Researcher: The target is a winged helix-turn-helix transcriptional regulator from the Terrabacteria group, possibly a single domain of it: MDPDRASDGWSVLADATRRAIVARLAEGPQAVGQLAAELPVSRSAVSQHLKILKDAGLVSEHAVGTRRIYRLNPTAVAALRDQLDTFWQRAMALYAS

The starting binder is this antibody Fv: VH: EVQLVQSGAELKKPGESLKISCKASGYSSRPYLLVWVRQMPGEGLEWMGSILTSSSASRYSLSFEGRVTFSVDKSTTTAYLQWSSLKVSDSAIYYCARLKPTLFGFPTLDPWGQGTLVTVSS VL: DIVMTQSPSSLSASVGDRVTITCRASQSIGDNLNWYQQKPGKAPKVLIYAVLTLQSGIPSRFSGSGSGSHFTLTISSLQPEDFATYYCQEVTLLGITTFGQGTKVEIK

A model of the two together, with the target as the first chain:
């Protein structure tokens, strides 16, 4: 993943609601209505958050019949996870010193 | 999947030493902090301190510094909590738990061991 | 030193009630706030992490909210299996952590 896009991904994930959406999508693809049923926000708010996540490259959508299904972009998520793992390893090395 | 299995209940007298264990089963590809938590009878959860499983580096809460010792045997994936001289006030349930980052870097305590009941009485 | 204060210390409620538990940090902790459930005789388990993200397998009747130093756990419709004590926790990657004193929820 492009480092510039990874930086955008972390700024987008500063929002707690967007983190909750990403965590749910990590369990599998979902429609807007399914996500809204599990979050304390309106369907409209979920759609706005999904647009922000899509524009940042963290999720993608595709049509299944009349519904739009969202899923994590696995390459983008893996890049963010790799950056976190690197940070965690460095932090643990400092913990020992 | 990782599980934490703790040693059995202990009945001790004041002044005795004690070492209880927390054994990890399953594979873990990353180092983590093992956290020790005390729960006195009828009371809440109290962080005692943490130990890094890769280096045995430890941090103790102020309340427990100098009163307990943490250690890890990497060859057996077993962590230990030790007292040199027990007091009646050490009677409690002691938990170990794994602390590691989640997807977003915010850590959780998961899993927890089942707890070890320590009773210290005259 | 960060002090985590929960309120109420205990409550009794009926099945179906909406239950709200608050947690206040003595200073801002950002989103470093988790919620745990502990049933009698059992180890605690994580319900919610990073303020409002549900742990996998946790029913959606549990929700979290708040930011900074004021946080809330809500059970939208209390079930008999929700009899437990609930703890908030501030925690960082360095493993320094503080629990709230707990809130005992009893089912009438």
């Amino acid at each position: 993943m492009d480092p510039d896009r990874a930086s955008d991904g972390w700024s987008v994930l500063a929002d707690a609601t967007r983190r909750a959406i990403v965590a749910r999508l990590a369990e599998g693809p979902q429609a807007v209505g399914q996500l809204a049923a599990e979050l304390p926000v309106s369907r409209s708010a979920v759609s706005q958050h999904l647009k922000i996540l899509k524009d940042a490259g963290l999720v993608s959508e595709h049509a299944v019949g009349t519904r739009r299904i969202y899923r994590l972009n696995p390459t983008a998520v893996a890049a963010l996870r790799d950056q976190l793992d690197t940070f965690w390893q460095r932090a643990m090395a400092l913990y020992a010193s | 999947e990782v599980q934490l299995v703790q040693s059995g209940a202990e009945l001790k007298k004041p002044g005795e030493s004690l070492k209880i264990s927390c054994k990890a089963s399953g594979y873990s590809s990353r180092p983590y902090l093992l956290v020790w938590v005390r729960q006195m009878p009828g009371e809440g959860l109290e962080w005692m301190g943490s130990i890094l499983t890769s280096s045995s580096a430890s941090r103790y809460s102020l309340s427990f510094e100098g009163r307990v010792t943490f250690s890890v045997d990497k060859s057996t994936t077993t962590a230990y909590l030790q007292w040199s001289s027990l007091k009646v006030s050490d009677s409690a349930i002691y938990y170990c738990a794994r602390l590691k980052p989640t997807l977003f870097g915010f850590p959780t305590l998961d899993p927890w061991g089942q707890g070890t009941l320590v009773t210290v009485s005259s | 030193d960060i002090v985590m204060t929960q309120s109420p210390s205990s409550l009794s409620a009926s099945v179906g009630d909406r239950v709200t538990i608050t947690c206040r940090a003595s200073q801002s902790i950002g989103d470093n706030l988790n919620w745990y459930q502990q049933k009698p005789g059992k180890a605690p388990k994580v319900l919610i992490y990073a303020v409002l993200t549900l742990q996998s397998g946790i029913p959606s009747r549990f929700s979290g909210s708040g930011s900074g130093s004021h946080f809330t756990l809500t059970i939208s419709s209390l079930q008999p299996e929700d009899f437990a004590t609930y703890y908030c926790q501030e925690v960082t990657l360095l493993g320094i952590t503080t629990f709230g004193q707990g809130t005992k929820v009893e089912i009438k």

How does it sit?

Modeller: Every structure and outcome here is a computed prediction, and none is a measurement. Numbering runs sequentially along each chain, and binder residues carry a VH or VL label.

The Fv covers two mainly helical patches. On one, VH F104 lies against target L13, R19, V22 and A23, with light-chain loops alongside. On the other, CDR-H1 and CDR-H2 gather around target W88, M92 and Y95, and VH R30 forms a salt bridge with target D85.

Researcher: VL D31, in CDR-L1, lies against target R19 and forms a salt bridge with it. How would D31->V change engagement?

Modeller: It is predicted to weaken engagement, and the variant has no reliable pose. Valine cannot pair with arginine's positive charge, which probably explains the loss.

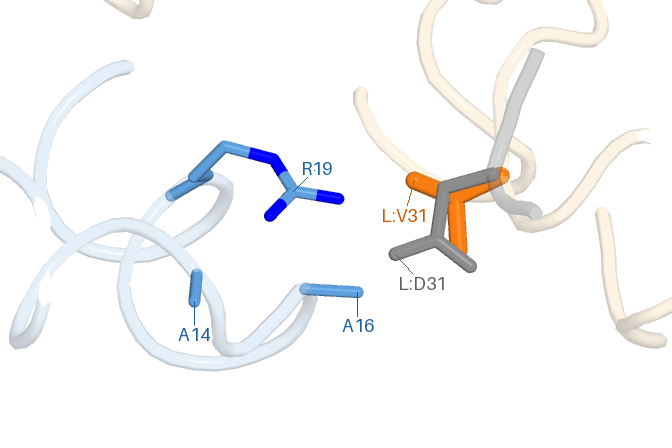
VL D31->V beside target A14, A16 and R19, with the old side chain gray, the new one orange and target residues blue. Here and below, any dashes link polar atoms that lie close in one sampled model; the description keeps to bonds found in a majority of the models.

Researcher: VH F106, in CDR-H3, also rests on target R19. Will F106->Y let the binder engage more strongly?

Modeller: No, less strongly by prediction, and its placement becomes uncertain. The aromatic ring remains, so the added hydroxyl may lack room or a polar partner.

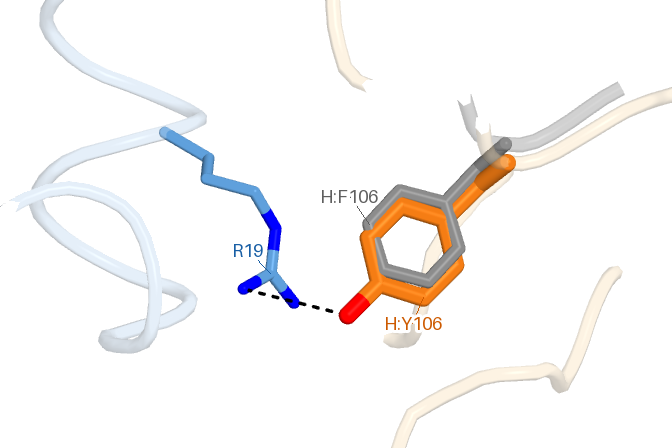
VH F106->Y beside target R19.

Researcher: VH R59, in CDR-H2, leans on target Y95. What happens to binding in the R59->V variant?

Modeller: It is expected to go down, with no dependable pose to inspect. A short, branched valine presumably lacks arginine's reach along the tyrosine.

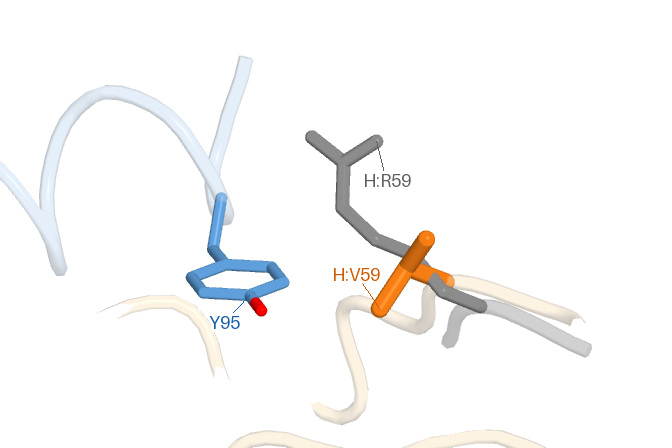
VH R59->V beside target Y95.

Researcher: VL N32, in CDR-L1, has no lasting contact with the target. What's the verdict on N32->S?

Modeller: Favorable: stronger predicted binding, so this becomes the parent sequence. Serine makes no steady contact either, but VH L103 now meets target V77 and VL L94 meets target Y95. The smaller side chain may let neighboring loops settle differently.

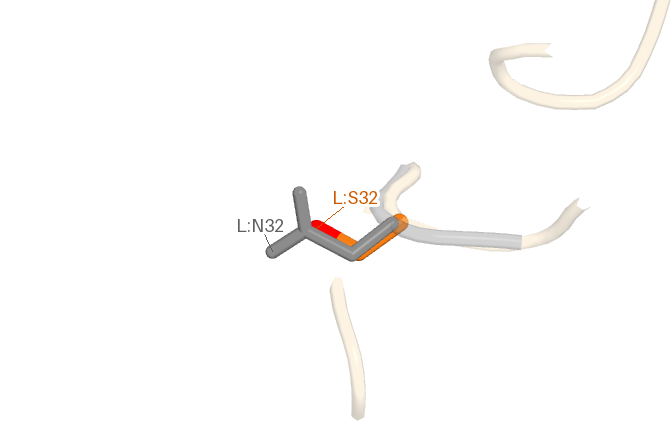
VL N32->S, with no target residue close enough to draw.

Researcher: Back in CDR-H3, VH F104 nestles among target L13, R19, V22 and A23. How would F104->D affect engagement?

Modeller: It sharply weakens predicted engagement, leaving no trustworthy pose. Although target R19 is nearby, this patch is largely nonpolar, and a small charged group is probably a poor substitute for the ring.

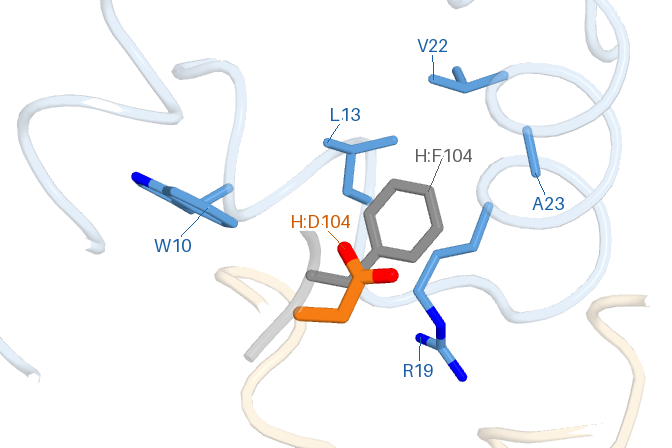
VH F104->D laid onto the parent's pose, with target W10, L13, R19, V22 and A23.

Researcher: VH T102, in the same loop, only grazes target L84. Will T102->S give a stronger hold?

Modeller: No, a much weaker one in the prediction, and the pose is unresolved. So slight a contact doesn't explain that. Threonine's extra methyl group might support the loop's shape.

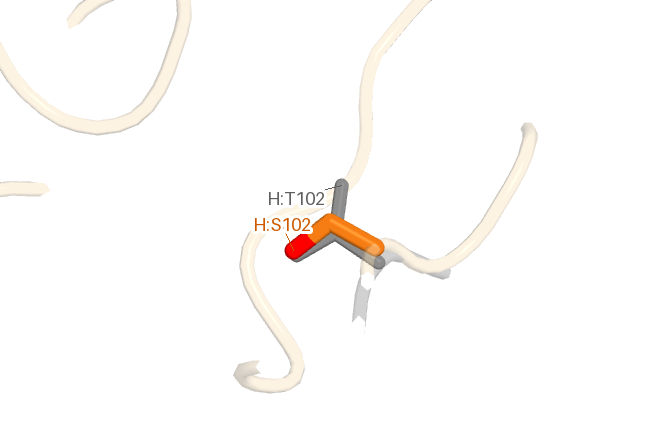
VH T102->S, with no target residue close enough to draw.

Researcher: What happens to binding if VH F104, on its patch of target L13, R19, V22 and A23, takes the change F104->R?

Modeller: It likely falls steeply, again without a convincing pose. Arginine would bring positive charge close to target R19, but since both charges fare badly, losing the hydrophobic ring is the simpler explanation.

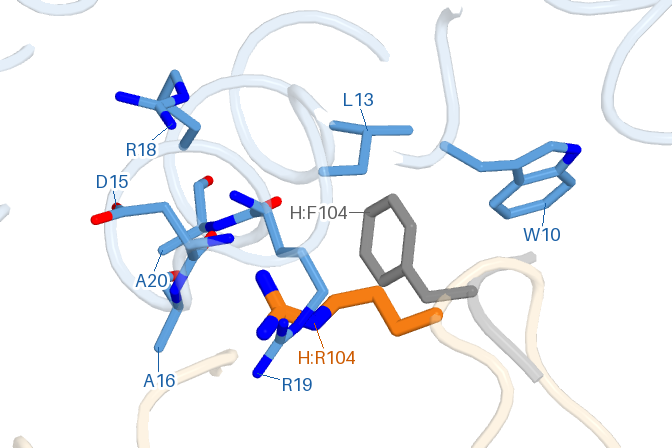
VH F104->R laid onto the parent's pose, with target W10, L13, D15, A16, R18, R19 and A20.

Researcher: VL L52, in CDR-L2, sits against target A16 and A20. What's the verdict on L52->F?

Modeller: Unfavorable: far weaker predicted binding, with no clear placement. Those alanines let the binder approach the helix closely, and a rigid ring may not fit where leucine does.

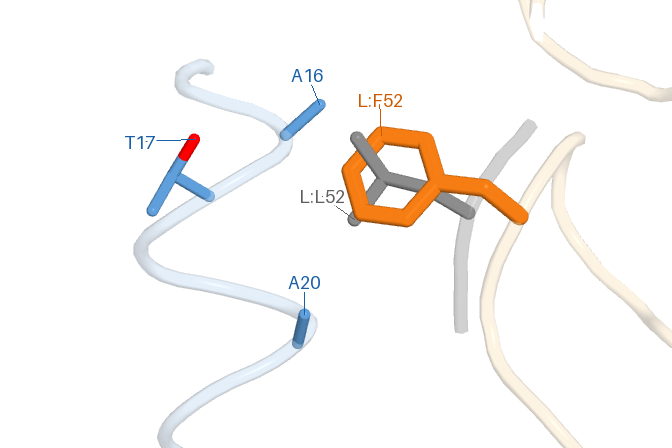
VL L52->F beside target A16, T17 and A20.

Researcher: VL I96, in CDR-L3, makes no steady target contact. How would I96->P change engagement?

Modeller: It strengthens modelled engagement and joins N32->S in the parent sequence. Proline has no lasting contact itself. However, VH R59 gains a hydrogen bond to the backbone of target L94, VL L93 reaches target A91, and VL L94 meets target L94. Meanwhile VH L33 loses target M92, VH L52 loses target A96, and VH L103 loses target V77. Proline restricts the backbone, so it may hold CDR-L3 in a useful shape.

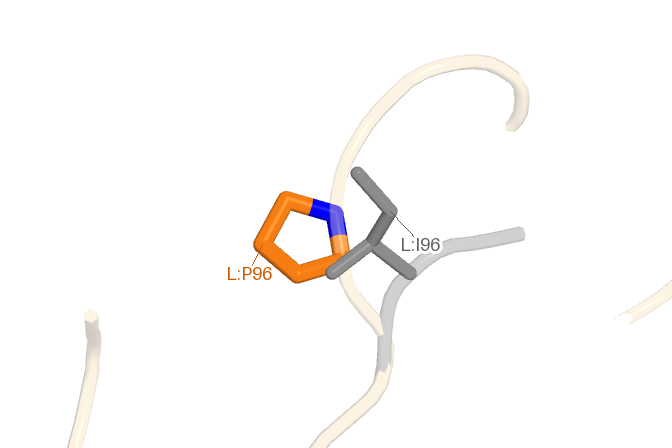
VL I96->P, with no target residue close enough to draw.

Researcher: VL T53, in CDR-L2, rests on target A20. Will T53->S let the binder engage more strongly?

Modeller: No, the prediction is less strongly. Serine only brushes target R19, A20 and A23, and VL S63 loses its contact with target P40. Threonine's methyl group probably supplies the snug fit against the alanine.

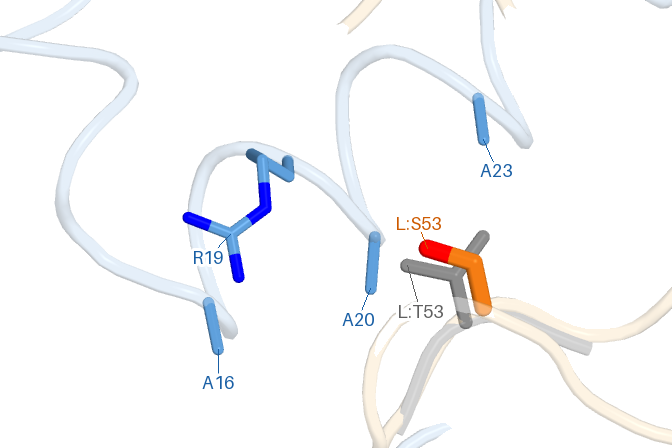
VL T53->S beside target A16, R19, A20 and A23.

Researcher: In the current parent, VL L52 touches target A16, T17 and A20. What happens to binding with L52->A?

Modeller: It is expected to drop heavily. Alanine keeps only target A16. The hydrogen bonds from VL S56 to target E27 and from VH R59 to the target L94 backbone also disappear. Together with the phenylalanine variant, this suggests a space suited to leucine's size and shape.

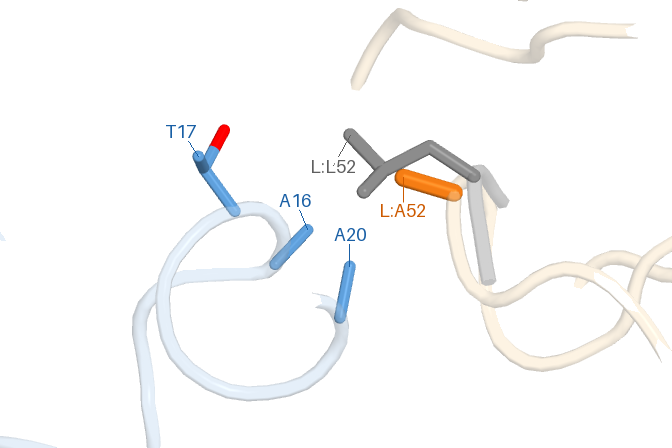
VL L52->A beside target A16, T17 and A20.

Researcher: VH S50, in CDR-H2, makes a backbone hydrogen bond with target Y95. What's the verdict on S50->K?

Modeller: Unfavorable: weaker computed binding. Lysine keeps that bond and adds packing against the tyrosine, so the contacts don't explain the decline. A long, charged side chain may be costly to accommodate here.

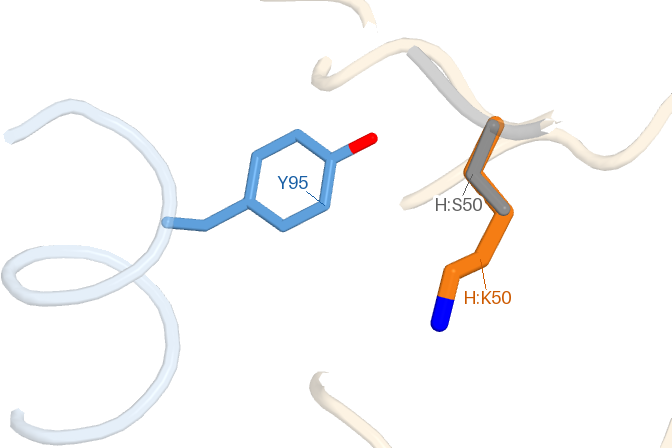
VH S50->K beside target Y95.

Researcher: VH K100, in CDR-H3, has no persistent target contact. How would K100->E alter engagement?

Modeller: It is predicted to strengthen engagement, and the parent sequence takes it on. Glutamate only skims target W88, but VH R30 now packs against that tryptophan, VH P31 makes a backbone hydrogen bond to it, and VH L33 regains target M92. VL L52 loses target T17. Reversing the charge may help CDR-H1 seat itself, though the contacts don't show how.

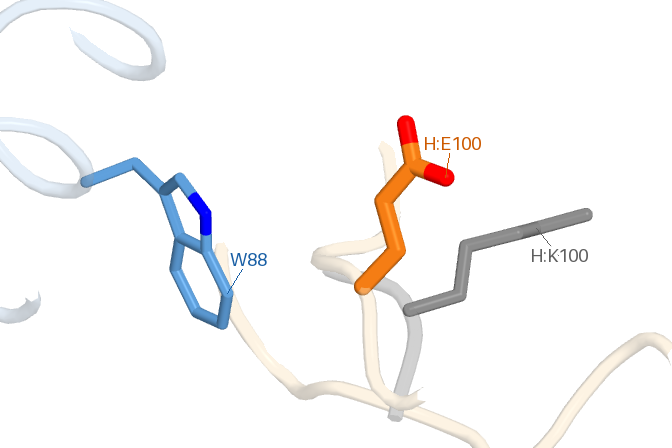
VH K100->E beside target W88.

Researcher: VL T53 still lies against target A20. Will T53->G make the binder engage more strongly?

Modeller: No, far less strongly in the model. Glycine holds no steady contact, and new ones from VL L54 to target R24 and from VL L93 to target M92 don't compensate. As with serine, trimming the side chain seems to cost packing, and glycine may also loosen the loop.

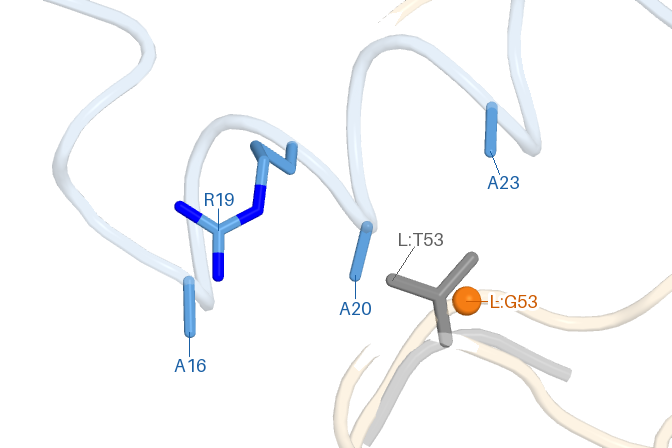
VL T53->G beside target A16, R19, A20 and A23.

Researcher: VH R59 now hydrogen-bonds to the backbone of target L94 and Y95. It also packs on Y95 and bonds to it through its own backbone. What happens to binding with R59->N?

Modeller: It likely goes down a long way. Asparagine keeps the packing and the bond from its own backbone, but the side-chain bonds to the target backbone vanish, and VH S50 loses a hydrogen bond to target Y95. Like valine, asparagine is probably too short to replace arginine.

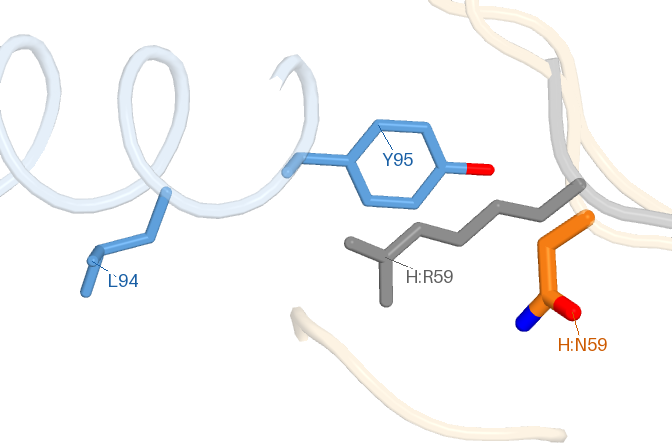
VH R59->N beside target L94 and Y95.

Researcher: Which design comes out best overall?

Modeller: The one carrying VL N32->S, VL I96->P and VH K100->E. Its predicted binding is far better than the start's, although the modelled interface is only moderately confident. Its sequence is: VH: EVQLVQSGAELKKPGESLKISCKASGYSSRPYLLVWVRQMPGEGLEWMGSILTSSSASRYSLSFEGRVTFSVDKSTTTAYLQWSSLKVSDSAIYYCARLEPTLFGFPTLDPWGQGTLVTVSS VL: DIVMTQSPSSLSASVGDRVTITCRASQSIGDSLNWYQQKPGKAPKVLIYAVLTLQSGIPSRFSGSGSGSHFTLTISSLQPEDFATYYCQEVTLLGPTTFGQGTKVEIK

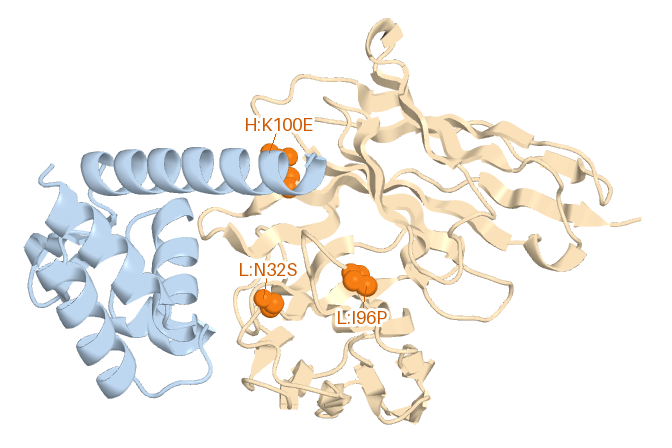
The final complex, with the target pale blue, the binder pale orange and side chains that differ from the start as orange spheres.

Researcher: So what does this target want from a binder?

Modeller: Around target R19, the predictions favor a hydrophobic ring at VH F104, a ring without a hydroxyl at VH F106, and a negative charge at VL D31. Against target A16 and A20, they favor the close fit of leucine at VL L52 and threonine at VL T53.

Around target L94 and Y95, they favor a long hydrogen-bond donor at VH R59 and a small residue at VH S50. VH R30, P31 and L33 cover target D85, W88 and M92, though no variant tests them.

The predicted gains come from positions with little or no direct contact: serine at VL 32, proline at VL 96 and glutamate at VH 100, which probably help their neighbors fit. Such positions can also be sensitive, as VH T102 shows. The predictions argue against charge at VH 104, a much larger or smaller residue at VL 52, and shortening VL T53 or VH R59.